The starting design is a nanobody (VHH) modelled against the small ribosomal subunit protein bS6 from Spirochaetota. All three of its CDR loops rest on a face of the target made mostly of strands. Every structure and outcome here comes from computational prediction, and none has been confirmed by experiment.

Target sequence: MTKYEMMIVFDEDELAFDQCKEFLYTTLKNSDVKITEEKDMGMKDLAYEINRKKRGHYYLLNIEADSKKLLDVQKLFKISKCVLRYINLNAEE

Starting binder sequence: QVQLQESGGGLVQPGGSLRLSCAASGTRIGLNRLGWYRQAPGKERELVASILVFSTPKYAESVEGRFTISRDNVKNTLYLQMNSLKPEDTAMYYCRDEFFDSWGQGTQVTVSS

Predicted complex (target, then binder):
Amino acid sequence: MTKYEMMIVFDEDELAFDQCKEFLYTTLKNSDVKITEEKDMGMKDLAYEINRKKRGHYYLLNIEADSKKLLDVQKLFKISKCVLRYINLNAEE
Amino acid sequence: QVQLQESGGGLVQPGGSLRLSCAASGTRIGLNRLGWYRQAPGKERELVASILVFSTPKYAESVEGRFTISRDNVKNTLYLQMNSLKPEDTAMYYCRDEFFDSWGQGTQVTVSS
């Protein structure tokens, strides 16, 4: 298990925020990802437009995960209607 | 528990440059809102610059294009490049991690002729 910091930007126009959070928690749980901290940062402006969107709902997590299983999570994020952007940083380096 | 330590302050002539560093330990400082604040004698602490992933950095009007906030995720370090320094920039400079509400101890910047 490795520690990561994750930022997810949700697209509230596609699905309600609560549905996006449910998708997030289910996806992380199915990959044995442990959430150690989380913060709802609210709606923020993006530095540049994504899918014709200028804003998104930022959600910050500290997690513990197996690196291979986290790759599976990222694949699901790429095809999800909820996720405009995401990034994971290894917090142990 | 996040620990923050600033460095890079000092005495500099007007028009000079300094680069402040904020090294973090205990966790990564890479993605959450991070900022540089300053406090001049007799004044309240004020935001100088902040950075958030995917967003445009924000700056106080008084440092208009003279200061640049950045971070190095490999070194787990936040930076403030300060150019064209003025006597009004004299202050104790602090870095802050807004997620953990953690502050460094500060580094003194003094700009005098």

Residues are numbered sequentially along each chain, without an antibody numbering scheme. In CDR1, binder R28 reaches the target's C-terminal tail and L31 lies against its strands. CDR2 places F54 and S55 beside target Y58, while F99 in CDR3 covers target E37, K39 and L60. Each design is made from, and compared with, the parent sequence, meaning the best design so far.

## Design 1: S55->W

The S55->W variant is predicted to bind less tightly than the parent sequence. Binder S55 hydrogen bonds to target Y58 and the backbone of D45. Tryptophan is probably too bulky for this polar niche, though the variant has no reliable pose to check.

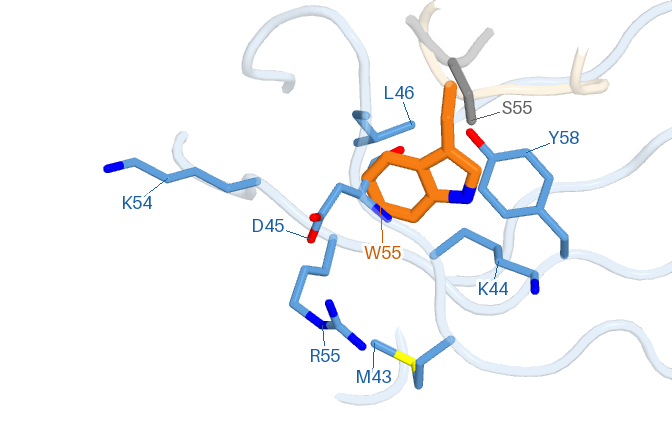
S55->W overlaid on the parent's pose near target D45 and Y58, with the old side chain gray, the new one orange and target residues blue. Each close-up shows one of several predicted models, with close polar atoms joined by dashes; the text counts only contacts that most of the models share.

## Design 2: L31->R + F99->I

L31->R + F99->I is expected to make a looser binder. Binder L31 packs against target E5, M6, M7, I87 and L89, a largely hydrophobic patch that would suit a charge poorly. Isoleucine also removes the ring that F99 lays over target E37, K39 and L60. The variant's placement is uncertain, and either mutation could be responsible.

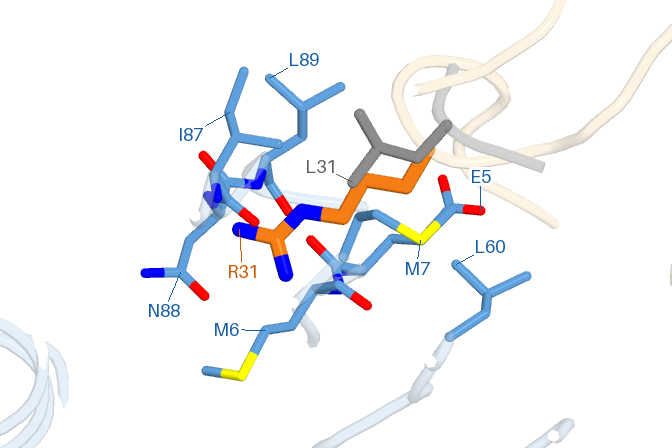
L31->R overlaid on the parent's pose, near target M7, I87 and L89.

## Design 3: R28->Q

The R28->Q variant shows poorer predicted binding. Binder R28 hydrogen bonds to the backbones of target N90 and E93 and lies against A91. Shorter, neutral glutamine may serve this acidic tail less well, but no dependable pose emerges.

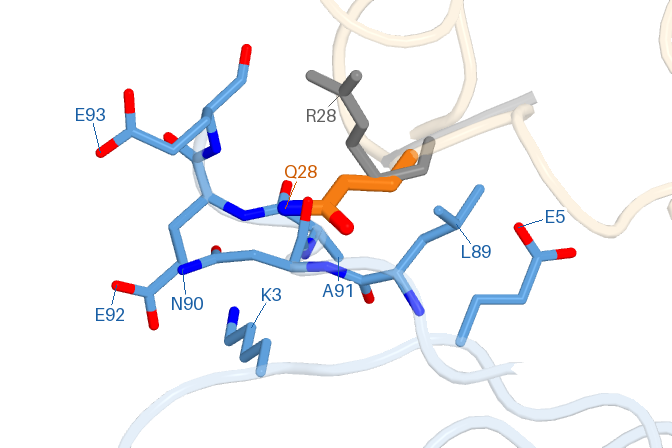
R28->Q overlaid on the parent's pose, near target N90, A91 and E93.

## Design 4: F54->S + F100->R

The F54->S + F100->R variant is predicted to bind less strongly. Binder F54 nestles among target V9, Y58, R85, Y86 and I87, whereas F100 only grazes N62. Losing the F54 ring is a plausible cause, but the mutations come together and the model cannot place the variant confidently.

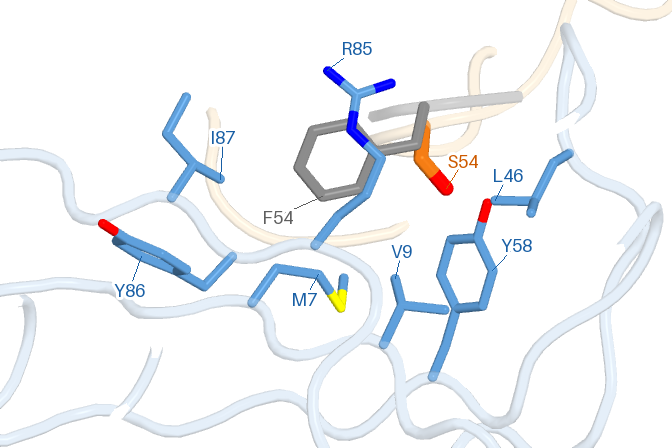
F54->S overlaid on the parent's pose, near target V9, Y58 and I87.

## Design 5: N32->R

Set against the parent sequence, N32->R is a stronger predicted binder. Binder N32 simply rests on target L60. Arginine keeps that contact and adds a salt bridge to target E5, which likely outweighs the loss of binder R28's hydrogen bond to the tail at E93. The mutation is carried forward.

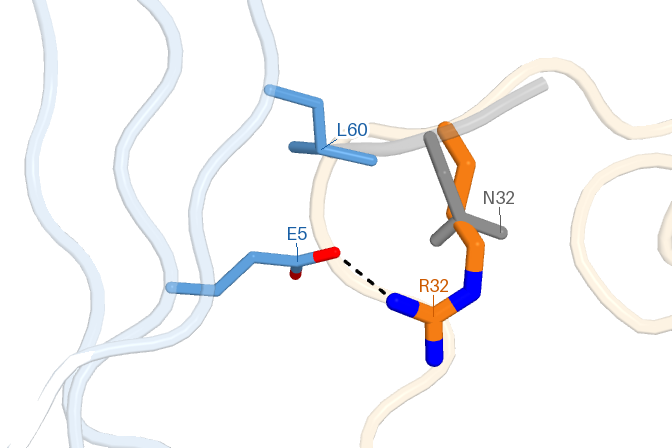
N32->R beside target E5 and L60.

## Design 6: R33->P

For R33->P, the model predicts improved binding. Binder R33 sits close to target K44, pairing two positive charges. Proline removes the likely repulsion and packs on target M41. Binder F99 also gains contacts with target E38 and N62, although R32 leaves L60. This becomes the parent sequence.

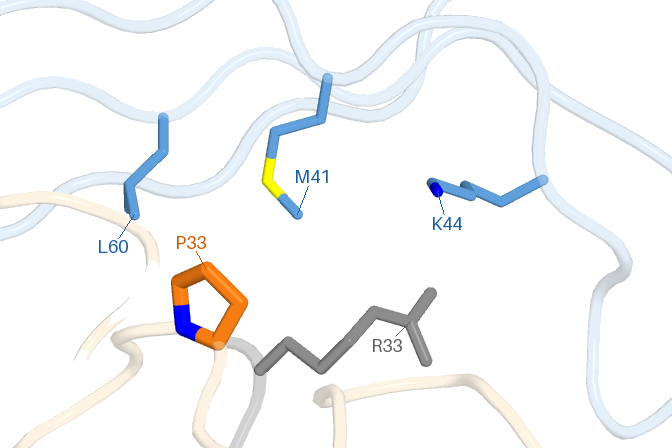
R33->P beside target M41 and K44.

## Design 7: P33->Y + T56->P

The P33->Y + T56->P variant is predicted to bind far more tightly. Binder Y33 spans target M41 and K44, whose long side chains offer a good surface for a ring. P56 packs on target D45 and A47, where threonine only brushed A47. The two mutations' contributions cannot be separated.

Both are carried forward. In this new parent sequence, binder G30 gains a backbone hydrogen bond to target E5, and R32 pairs with E37 instead of E5. Binder F100 now covers target E37, K39 and L60, with F99 over K39, M41 and K44.

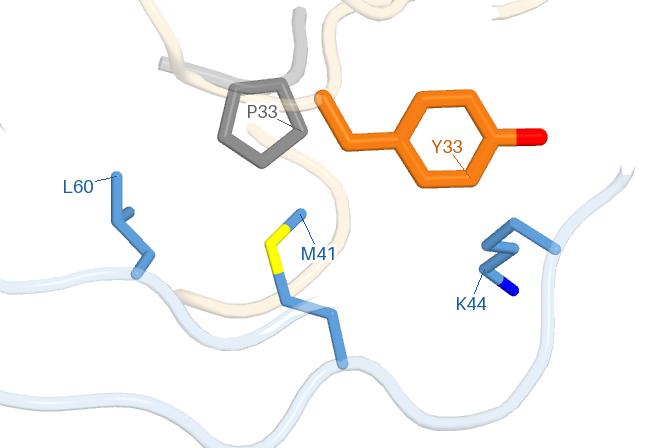
P33->Y beside target M41, K44 and L60.

## Design 8: Y33->R

Y33->R is expected to make a much looser binder. The ring's packing on target M41 and K44 disappears, and a positive charge again sits next to K44. Binder R32 swaps target E37 for E5, and G30 loses its hydrogen bond. Together with design 6, this suggests that position 33 needs an uncharged side chain that can pack.

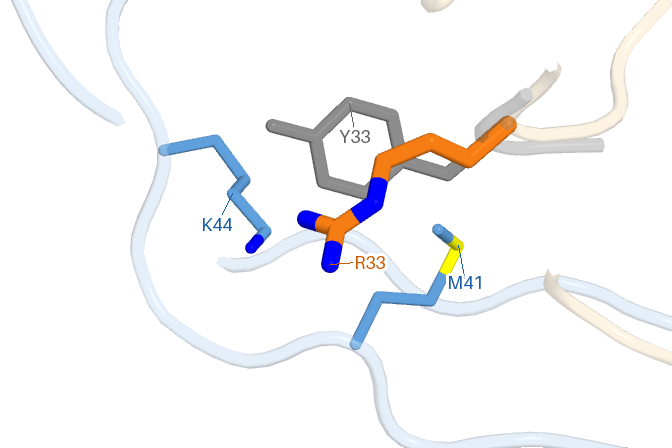
Y33->R beside target M41 and K44.

## Design 9: F100->G

The F100->G variant shows much poorer predicted binding. Glycine makes no lasting contact where the ring covered target E37, K39 and L60. Binder F99 picks up L60 but gives up K44, apparently a poor substitute. Peripheral in the starting design, F100 now seems central.

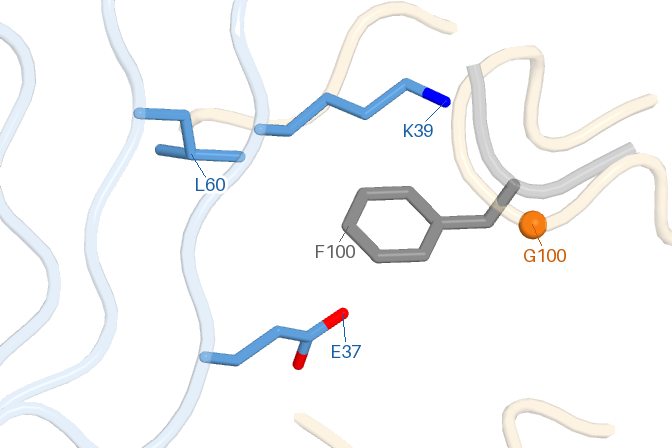
F100->G beside target E37, K39 and L60.

## Design 10: T27->D

The T27->D variant is expected to bind far less strongly. Binder T27 makes only a glancing contact with target N62, while aspartate brings a negative charge near target E37. Repulsion may contribute, since little else in the contacts accounts for so large a drop.

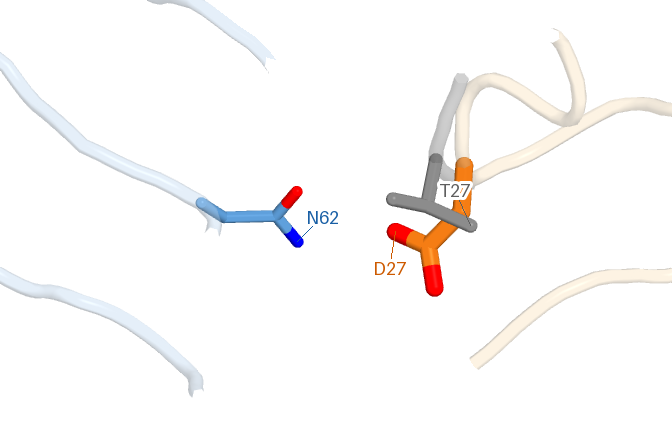
T27->D beside target N62.

## Design 11: S55->A

Compared with the parent sequence, S55->A is a weaker predicted binder. Alanine makes a backbone hydrogen bond to target Y58 but has no hydroxyl to offer the backbone of D45. That loss likely matters, and binder F100 also slips off target L60.

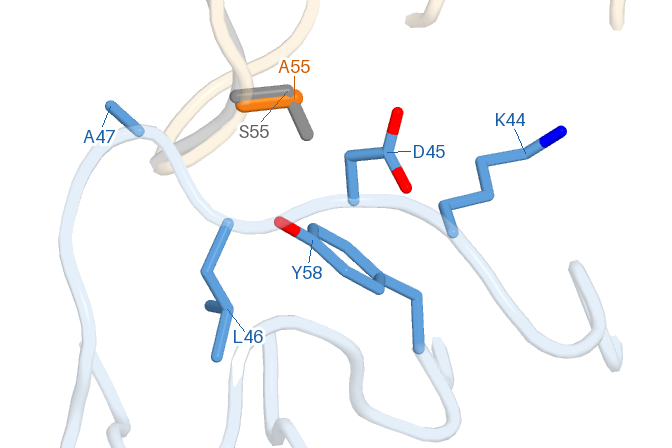
S55->A beside target D45 and Y58.

## Design 12: G30->E + F100->G

For G30->E + F100->G, the model predicts severely impaired binding. Binder E30 touches target L89, but the backbone hydrogen bonds from positions 30 and 31 to target E5 both vanish. G100 again lacks a stable contact. Since F100->G alone causes a large drop, the effect of G30->E remains unclear.

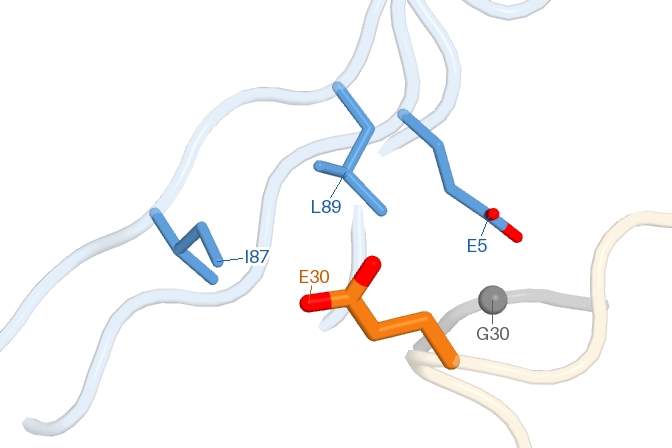
G30->E beside target E5, I87 and L89.

## Design 13: S55->N

The S55->N variant is predicted to bind far less tightly. Asparagine still hydrogen bonds to target Y58, but no longer to D45. The backbone hydrogen bond between binder F54 and target A47 also goes, as does P56's packing on D45. Polarity alone seems insufficient, and the larger side chain may displace CDR2.

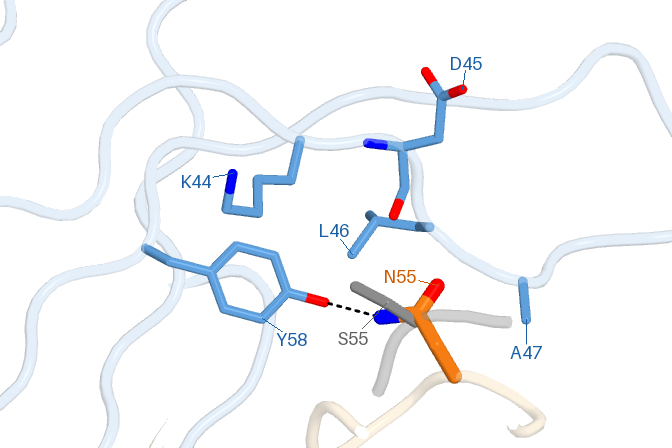
S55->N beside target D45, A47 and Y58.

## Design 14: T27->D + S55->A

T27->D + S55->A is predicted to make a much looser binder, consistent with each mutation alone. Binder A55 only skims target D45, A47 and Y58, and CDR1 loses G30's hydrogen bond to target E5 and R32's salt bridge to E37. D27 has no persistent target contact here, so direct repulsion may not fully explain its cost.

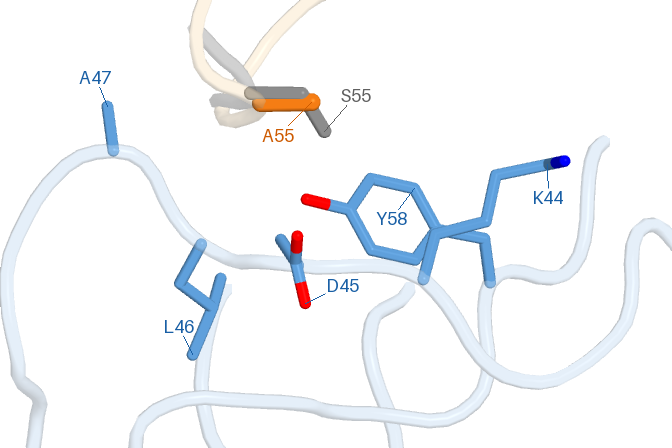
S55->A beside target D45, A47 and Y58.

## Design 15: I29->G

The I29->G variant shows much poorer predicted binding and has no trustworthy pose. Binder I29 hardly meets target E5, so its contacts do not explain the result. It may support the shape of CDR1, which glycine would leave more flexible.

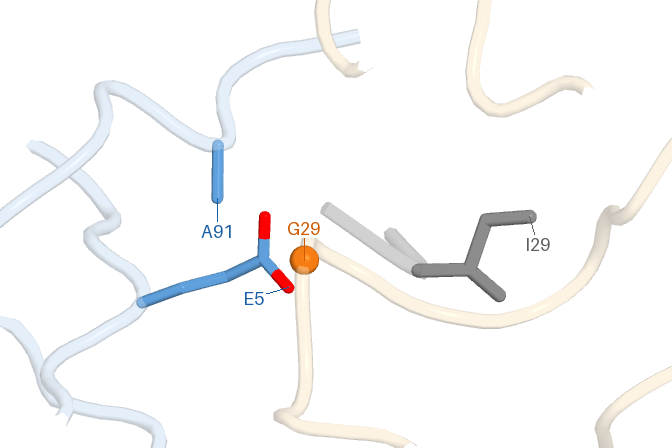
I29->G overlaid on the parent's pose, near target E5 and A91.

## Design 16: F99->L

The F99->L variant is expected to bind far less strongly. Leucine keeps target K39 and M41 but misses K44, and binder L31 loses target L60. New polar contacts from binder R28 to target E93 and from R32 to E5 do not compensate. The broad aromatic ring appears to cover this surface better.

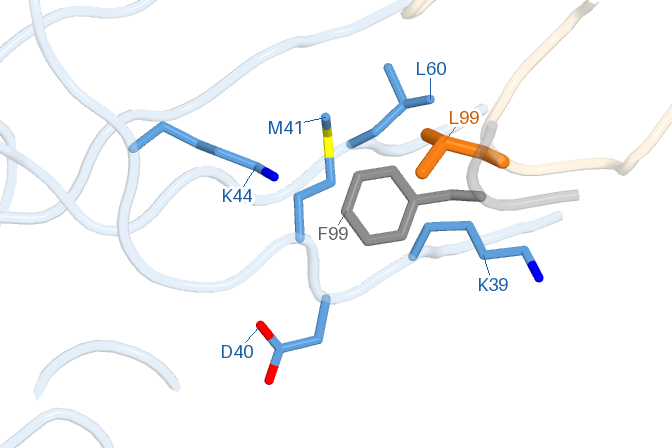
F99->L beside target K39, M41 and K44.

## What the target wants

The best design overall is design 7, which differs from the start by N32->R + R33->Y + T56->P. It has a confidently modelled interface and is predicted to bind far better than the starting design.

Final binder sequence: QVQLQESGGGLVQPGGSLRLSCAASGTRIGLRYLGWYRQAPGKERELVASILVFSPPKYAESVEGRFTISRDNVKNTLYLQMNSLKPEDTAMYYCRDEFFDSWGQGTQVTVSS

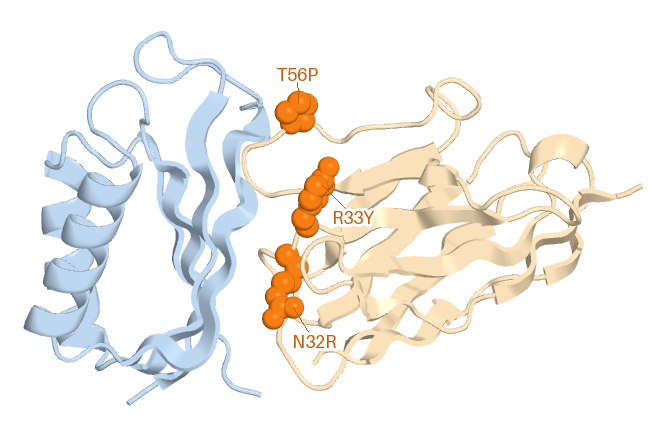
The final complex, with the target pale blue, the binder pale orange and side chains that differ from the start as orange spheres.

The predictions favor aromatic rings at binder positions 33, 99 and 100, covering target M41 and L60 and the long side chains of E37, K39 and K44. They also favor arginine at 32, within reach of target E5 or E37, and serine at 55, small enough to fit and able to hydrogen bond to both D45 and Y58.

Binder L31 and F54 fill largely hydrophobic patches around target I87, G30 bonds to E5 through its backbone, and P56 rests on the target loop at A47. All four look worth keeping, though none is tested alone.

The predictions disfavor a positive charge at binder position 33 beside target K44, aspartate at 27, glutamine in place of R28, and smaller side chains at 99 or 100. They also argue against glycine at 29, even though that position has little contact with the target.